# Reshaping a minibinder against a Bet v I/major latex protein domain

The target was a Bet v I/Major latex protein domain-containing protein from Pentapetalae.

Target sequence: MGVVTYEMEVATAIPPAKMFKAFVLDSDNLIPKILPQAIKSVVILEGDGGAGTIKQVNFGEGSQFKSVKHRIDGIDLEKFAYSYTVVEGDALMNTLEKISNKIELEASPNGGSVCKSSSTYHTIGDIEIKEEHIKAGKEKAMGMFKAVEAHLLANPDAYN

Starting binder sequence: GYELYDELLALALEKIKDNPQFTLKIKIIYGEETNDITISIYLIRKDDGEEYYMEITLYYNDEGELEDVELDYDDDDDEYEDIIEAVIELIDNN

A model of the two together, with the target as the first chain:
């Protein structure tokens, strides 16, 4: 089984609690509103929104993929950390068994935060990992992060 | 700007294609108060965990133009020579 890990750190002026509420806790409602070309809708298939929950994410018209299913692996409100695994969907391209994801928001000294993310791509057997998987995931994640950041800057009273 | 790390990713994946004894880790850090971007590429040998890495730091001016590039790698490693040469060529073309 091949394994590729892609990590990213991005700074923002948004405080960690506010960014976590918007980007993680309420993302299923917020992102389809502010960036529908990326995410059309999110539907809970099983669970109550905590660990073990299965969601279907339906991508928007700007995506080359149609949908995926996420399993929530954990939510830590004290550390502002969130983990989930892509377990099904055409974004796996019959080459990936799963994609494991972790997000953590750390406070910055100036009142903002640093978003630390990690995605690990697990292949089926010795199948080659394609750069397009990683590029598409990275661009989508950055686009969503920047859209949420811009929304919060334009709406300073949101998610207080 | 961002096209460079896509090309670096492609080079790293090509190296892994014929060398299944390695796993790949790529890390990108965006500067907090600067326009710097640091890209680290790790090839990690599965059986003993030995790491082979290259780090590229991109320095952008306030106008968004690439001003300088810094490359840090272990030049003792012939396995990375073709990737290093390709990275240098990419830098020279940007």
């Amino acid at each position: 089984m091949g394994v590729v890990t892609y990590e990213m750190e991005v700074a923002t002026a948004i405080p960690p609690a506010k960014m976590f509420k918007a980007f993680v806790l309420d993302s299923d409602n917020l992102i389809p509103k502010i960036l529908p070309q990326a995410i059309k809708s999110v539907v809970i298939l099983e669970g109550d929104g905590g660990a073990g929950t299965i969601k279907q994410v339906n991508f928007g018209e700007g995506s080359q993929f149609k949908s995926v299913k996420h399993r929530i692996d954990g939510i830590d409100l004290e550390k502002f950390a969130y983990s989930y695994t892509v377990v099904e969907g055409d974004a796996l391209m019959n080459t990936l068994e799963k994609i494991s994801n972790k997000i953590e928001l750390e406070a910055s000294p100036n009142g903002g935060s640093v978003c630390k993310s990690s995605s690990t791509y697990h292949t089926i057997g010795d199948i080659e990992i394609k750069e397009e998987h990683i590029k598409a995931g990275k661009e989508k994640a950055m686009g969503m992060f920047k859209a949420v950041e811009a929304h919060l800057l334009a709406n300073p009273d949101a998610y207080n | 700007g961002y096209e460079l790390y896509d090309e670096l990713l492609a080079l790293a994946l090509e190296k892994i294609k014929d060398n299944p004894q390695f796993t790949l880790k790529i890390k990108i850090i965006y500067g907090e108060e600067t326009n710097d971007i640091t890209i680290s590429i790790y090839l990690i040998r599965k059986d003993d965990g030995e790491e082979y890495y290259m780090e590229i730091t991109l320095y952008y001016n306030d106008e968004g133009e690439l001003e300088d590039v810094e490359l840090d790698y272990d030049d003792d490693d012939d396995e990375y020579e073709d990737i290093i040469e390709a990275v240098i060529e990419l830098i020279d073309n940007n």

All structures and effects on binding described here were computed, and none was checked by experiment.

## 1. Positions 6 and 17

The first mutant changed aspartate 6 to alanine and lysine 17 to alanine, both in the binder's first helix. Asp6 had formed a salt bridge with target Lys135, and Lys17 had rested against target Glu128. Predicted binding was sharply reduced, and no reliable complex emerged. Removing charges that complemented the target was a plausible cause, though the two losses could not be separated.

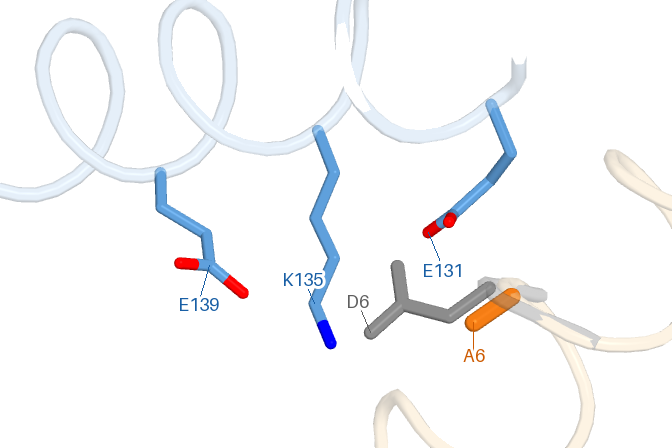
Aspartate 6 to alanine near target Glu131, Lys135 and Glu139, with the old side chain gray, the new one orange and target residues blue. These views use one predicted model apiece and draw its polar contacts as dashes; some don't hold up in repeat predictions, and the text doesn't count them.

## 2. Positions 6 and 24

Aspartate 6 to serine, at the salt bridge to target Lys135, was paired with leucine 24 to phenylalanine. Leu24, in the binder's first strand, had made backbone hydrogen bonds to target Val3 and Thr5 and packed against Val4. The calculation strongly disfavored the pair and could not place the binder with confidence. Serine lacked the charge for the bridge, and the ring may have been too bulky beside Val4.

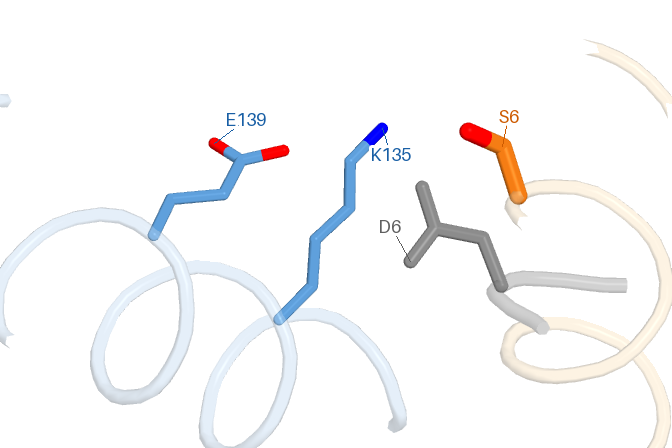
Aspartate 6 to serine near target Lys135 and Glu139, with the mutant laid onto the earlier design's pose.

## 3. Positions 24 and 26

This mutant combined leucine 24 to tyrosine with isoleucine 26 to methionine. Both original residues had paired with the target's first strand, Leu24 also touching its Val4 and Ile26 its Tyr6. The changes were predicted to be very damaging, leaving no trustworthy pose. Either a large ring or the loss of a strand-favoring, beta-branched side chain could have disturbed the pairing.

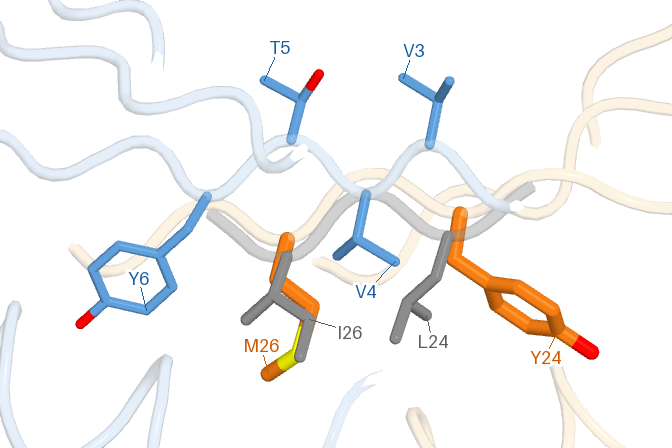
Leucine 24 to tyrosine and isoleucine 26 to methionine beside target Val3, Val4, Thr5 and Tyr6.

## 4. Position 23

Near the start of the same binder strand, threonine 23 to aspartate replaced a residue that had simply packed against target Val3. The modelled interaction got stronger, and this mutant became the current lead. Asp23 kept the packing and added a hydrogen bond to the Val3 backbone, while binder Leu13 gained contact with target Val4. The carboxylate probably helped secure the end of the paired strands by accepting a bond from an exposed amide.

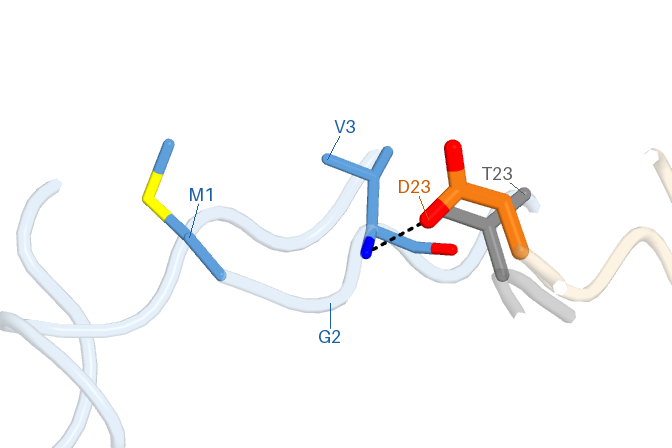
Threonine 23 to aspartate beside target Met1, Gly2 and Val3.

## 5. Positions 25 and 29

Lysine 25 to leucine and isoleucine 29 to leucine came next. On the binder strand, Lys25 had lain against target Thr5 and Glu7, and Ile29 against Glu9. The combination was expected to hurt badly, and the docking became uncertain. Leucine offered no positive charge to Glu7 and generally favors strands less than isoleucine does, so either change might have been responsible.

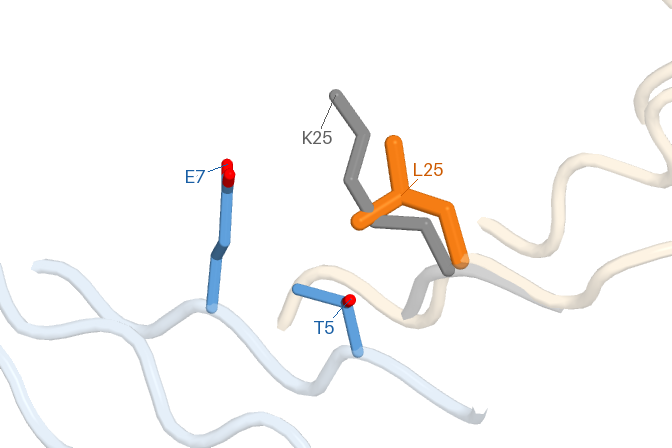
Lysine 25 to leucine near target Thr5 and Glu7.

## 6. Positions 10 and 46

Alanine 10 to glycine, in the binder's first helix, came with lysine 46 to phenylalanine in its second strand. Ala10 had only grazed target Glu131, and Lys46 had brushed Met1 and Gly2. The pair was predicted to be advantageous and was carried forward with Asp23.

Gly10 made a backbone hydrogen bond to Glu131, whereas Phe46 had no persistent target contact. Binder Leu13, Pro20 and Ile26 picked up target Ile129, Met1 and Ile134, respectively, while binder Tyr5, Leu13 and Lys25 let go of Lys138, Val4 and Thr5. Losing the methyl group may have let the helix settle closer, but an indirect contribution from Phe46 was also possible.

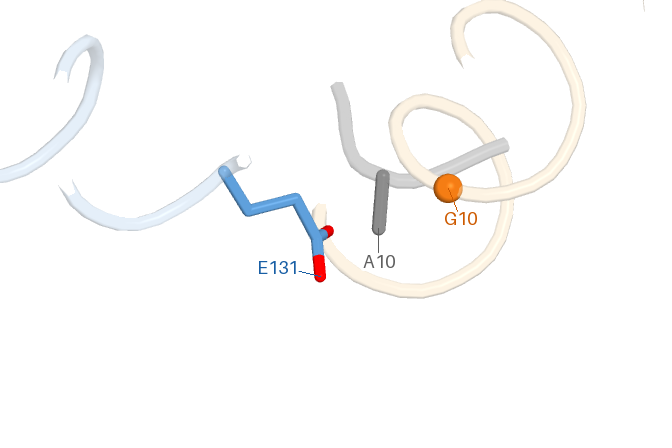
Alanine 10 to glycine next to target Glu131.

## 7. Position 21

Glutamine 21 to valine altered a residue in the loop between the binder's first helix and strand that had no lasting contact with the target. Predicted binding fell far below that of the current lead. Val21 made no steady contact either, but binder Leu13 lost target Glu131 and Lys17 lost Glu128, while Lys25 regained Thr5. A branched residue may have strained the loop and shifted the helix.

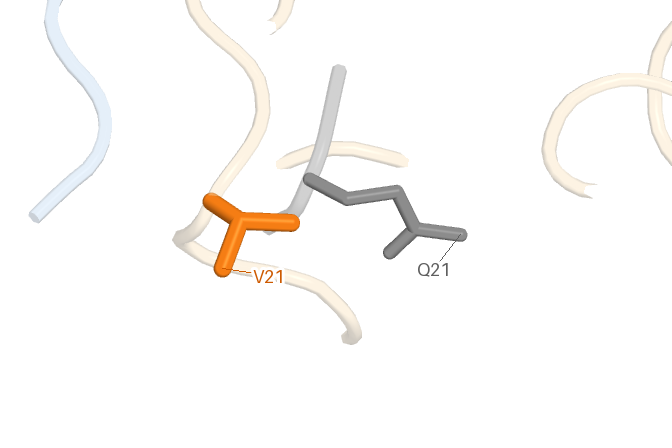
Glutamine 21 to valine, with no target residue close enough to be drawn.

## 8. Positions 22 and 24

Here phenylalanine 22 to methionine accompanied leucine 24 to glycine. Binder Phe22, in the loop, had lightly touched target Gly2 and Val3, and Leu24 had packed on Val4. The modelled interaction got much weaker. Met22 kept the light contacts and Gly24 the backbone bonds, but the Val4 packing disappeared, as did the contacts of binder Pro20 with Met1 and Ile26 with Ile134. Backbone pairing seemed to need hydrophobic support, although Met22 may have shared the blame.

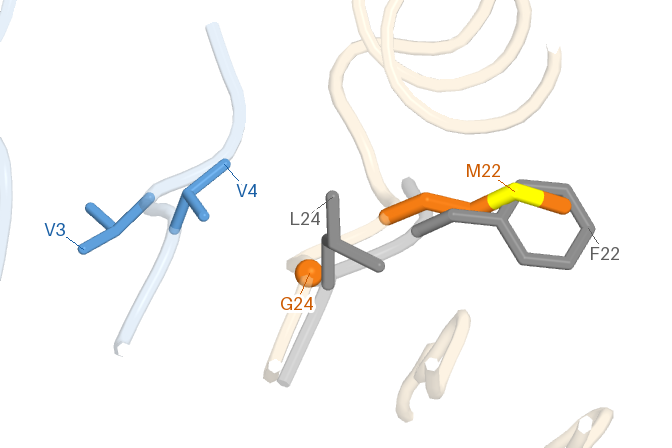
Leucine 24 to glycine and phenylalanine 22 to methionine near target Val3 and Val4.

## 9. Position 32

Glutamate 32 to asparagine fell in the loop after the binder's first strand, where Glu32 had leaned on target Ala11. Predicted binding was essentially unchanged, and the current lead was kept. Asn32 made the same contact, suggesting that the charge mattered little at this edge.

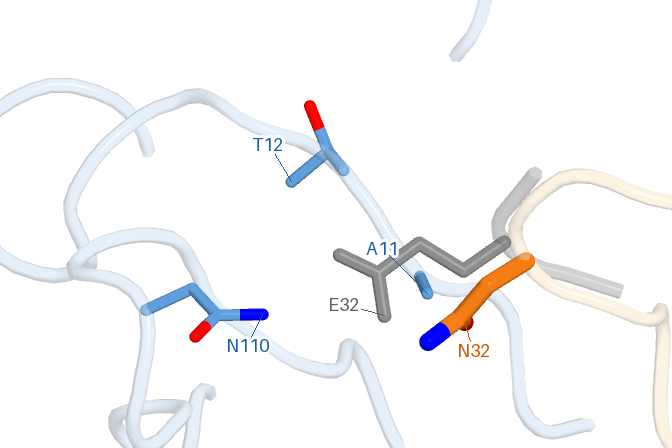
Glutamate 32 to asparagine near target Ala11, Thr12 and Asn110.

## 10. Positions 6 and 30

Aspartate 6 to valine was combined with tyrosine 30 to alanine. Binder Asp6 had bridged to target Lys135 while sitting near the like charge of Glu131. Tyr30, on the binder strand, had packed against target Met8, Val10 and Met142 and made a backbone bond to Glu9. This mutant was disfavored by the calculation. Val6 touched Lys135 without a salt bridge, and Ala30 lost Met8 but kept the other contacts. The missing charge and the reduced cover of a hydrophobic patch could each have contributed.

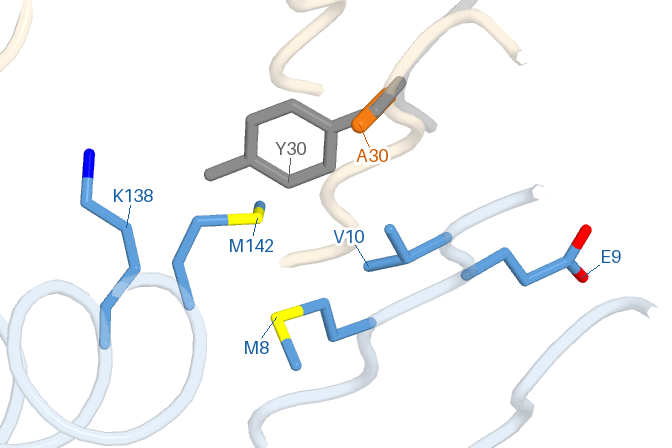
Tyrosine 30 to alanine beside target Met8, Glu9, Val10, Lys138 and Met142.

## 11. Position 6

Aspartate 6 to asparagine was made alone, on the binder residue that sat by target Glu131 and bridged to Lys135. It was predicted to be highly damaging, and no dependable binding mode remained. Because asparagine is nearly the same size but neutral, the attraction to Lys135 apparently outweighed any repulsion from Glu131. That reading fitted the earlier alanine, serine and valine mutants too.

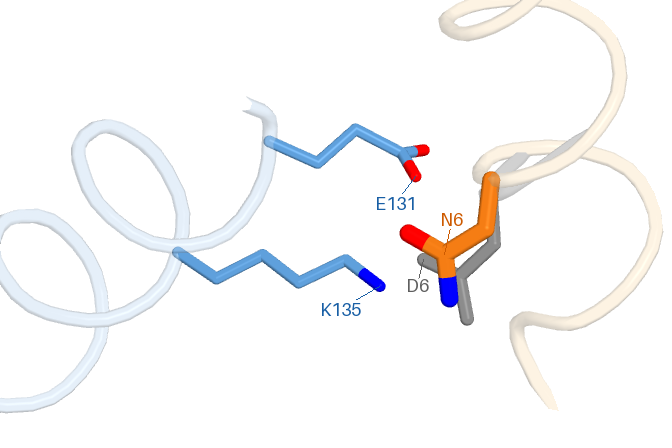
Aspartate 6 to asparagine near target Glu131 and Lys135, with the mutant laid onto the earlier design's pose.

## 12. Positions 6 and 29

Aspartate 6 to valine returned, now with isoleucine 29 to tyrosine. In the current lead, Asp6 held the bridge to target Lys135, and Ile29 made only glancing contact with target Glu9. The calculation came down heavily against the mutant. The binder adopted a different pose, with Val6 just reaching Glu131 and Tyr29 packing on Glu7 and Glu9 and hydrogen bonding to the latter. These new contacts apparently could not make up for the lost bridge and altered placement.

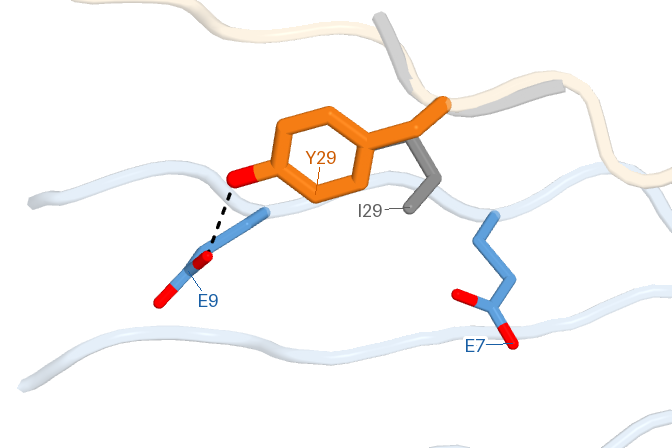
Isoleucine 29 to tyrosine near target Glu7 and Glu9, with the old binder laid onto the new pose.

## 13. Position 23

Aspartate 23 to threonine restored the binder's starting residue, replacing one that packed on target Val3 and hydrogen bonded to its backbone. Predicted binding was greatly reduced. Thr23 scarcely reached Val3, and binder Leu13 and Pro20 lost target Ile129 and Met1. Together with the forward change, this suggested that the aspartate's hydrogen bond steadied the surrounding interface.

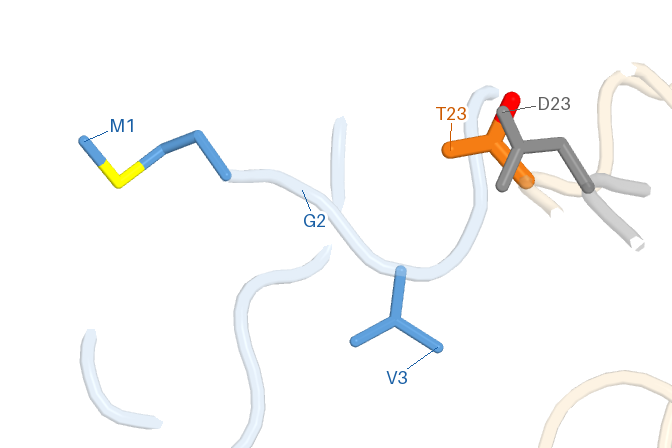
Aspartate 23 to threonine beside target Met1, Gly2 and Val3.

## 14. Positions 25 and 27

Lysine 25 to proline and lysine 27 to isoleucine both lay in the binder's pairing strand. Each lysine had touched target Glu7, and Lys27 had also formed a salt bridge with Glu9. The changes were expected to hurt severely, and the model found no convincing complex. Proline tends to distort strands, and the pair removed the positive charges facing these glutamates, so either effect might have sufficed.

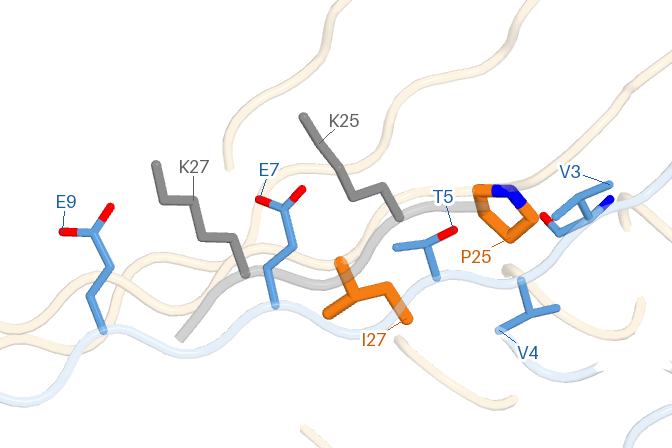
Lysine 25 to proline and lysine 27 to isoleucine near target Val3, Val4, Thr5, Glu7 and Glu9, with the mutant laid onto the earlier design's pose.

## 15. Positions 17 and 28

Lysine 17 to histidine was joined by isoleucine 28 to valine. On the binder helix, Lys17 had made a salt bridge with target Glu128. On the strand, Ile28 had packed against target Tyr6 and Lys138, with backbone bonds to Glu7 and Glu9. Predicted binding was greatly improved, and both changes entered the current lead.

His17 touched Glu128 without the bridge, and Val28 kept everything except Lys138. Binder Asp6 also no longer sat close to target Glu131. That relief of repulsion, or an easier fit for the smaller valine, may have helped, but the contacts did not fully explain so large a gain or assign it to either change.

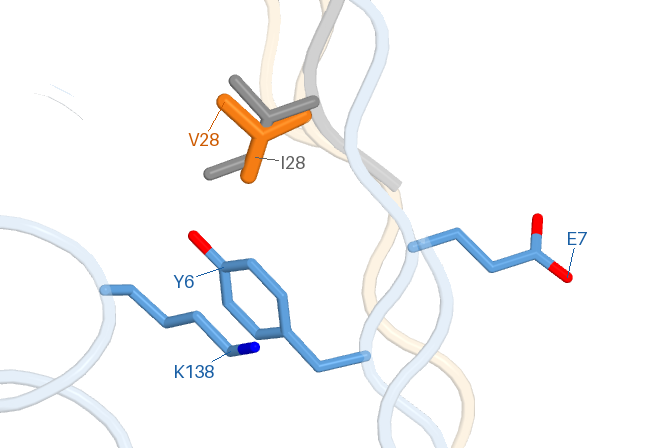
Isoleucine 28 to valine near target Tyr6, Glu7 and Lys138.

## 16. Positions 9 and 47

This mutant carried leucine 9 to valine and aspartate 47 to serine. Leu9, in the binder helix, had packed against target Glu131, whereas Asp47, in the second strand, had no regular partner on the target. The modelled interaction weakened greatly. Val9 still touched Glu131 and Ser47 stayed uninvolved. Binder Tyr5 even gained a hydrogen bond to target Tyr6, and Leu13 and Lys25 regained Val4 and Thr5. The contacts thus left the decline unexplained, though valine's low helix propensity was one candidate.

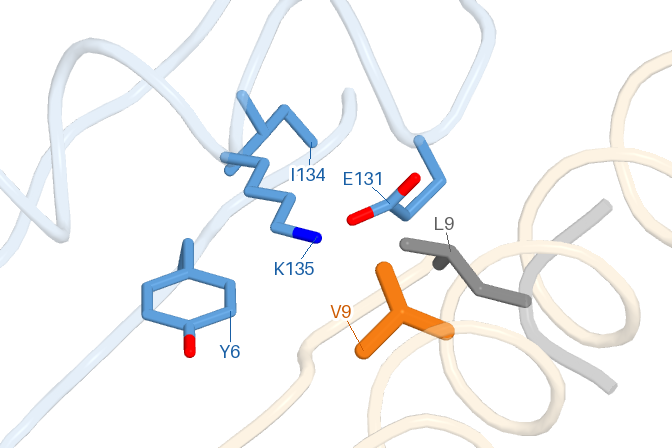
Leucine 9 to valine near target Tyr6, Glu131, Ile134 and Lys135.

## 17. Positions 22 and 23

Phenylalanine 22 to alanine was paired with aspartate 23 to serine. Binder Phe22 had skimmed target Gly2 and Val3, and Asp23 had bonded to the Val3 backbone. The pair was expected to hurt. Ala22 gained a backbone hydrogen bond with Val3, while Ser23 kept only the packing. As with threonine, a hydroxyl seemed a poor substitute for the carboxylate, although removing the Phe22 ring may also have mattered.

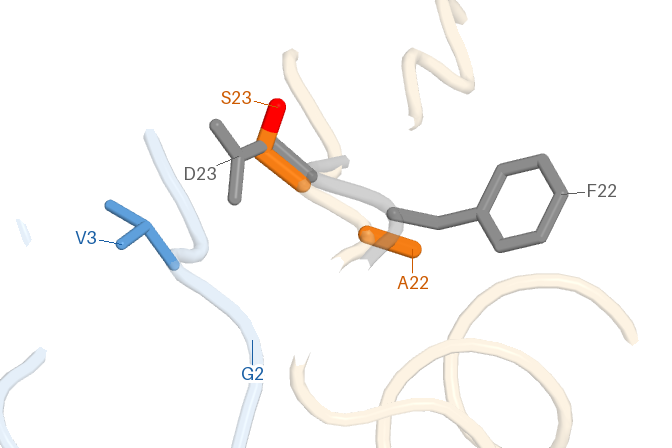
Aspartate 23 to serine and phenylalanine 22 to alanine beside target Gly2 and Val3.

## The final design and what the target wants

Mutant 15 was the best overall, with a confidently modelled interface and predicted binding far better than at the start. It carried alanine 10 to glycine, lysine 17 to histidine, threonine 23 to aspartate, isoleucine 28 to valine and lysine 46 to phenylalanine.

Final binder sequence: GYELYDELLGLALEKIHDNPQFDLKIKVIYGEETNDITISIYLIRFDDGEEYYMEITLYYNDEGELEDVELDYDDDDDEYEDIIEAVIELIDNN

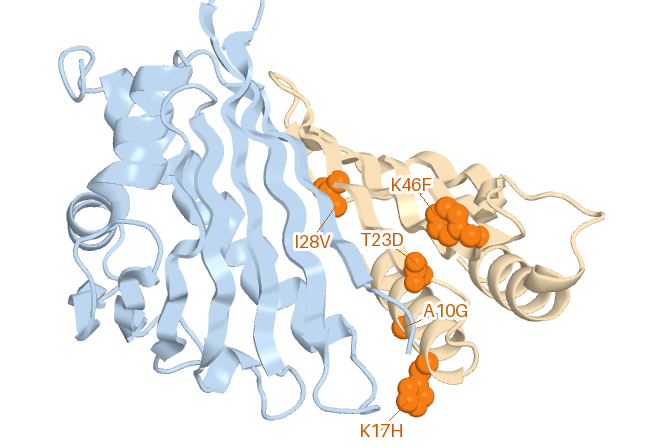
The whole final complex, with the target pale blue, the binder pale orange and side chains that differ from the start as orange spheres.

The predictions favored a binder strand paired with the target's Val3 to Glu9. On one face, binder Leu24, Ile26 and Val28 supplied medium-sized aliphatic groups against target Val4 and Tyr6, and Tyr30 covered Met8, Val10 and Met142. On the other, binder Lys25 and Lys27 met target Glu7 and Glu9. Alongside, the binder helix laid Leu9 against target Glu131, Leu13 against Ile129 to Glu131 and Ile134, and His17 against Glu128.

The clearest predicted preferences were for aspartate at binder position 6, opposite target Lys135, and at 23, beside the Val3 backbone. Gly10 with Phe46, and His17 with Val28, were favored only as pairs, and position 32 tolerated asparagine. The calculations argued against neutralizing either aspartate or putting valine at loop position 21. Less certainly, since these changes never came alone, they discouraged rings or glycine at 24, valine at 9, removal of the strand's lysines and trimming of Tyr30.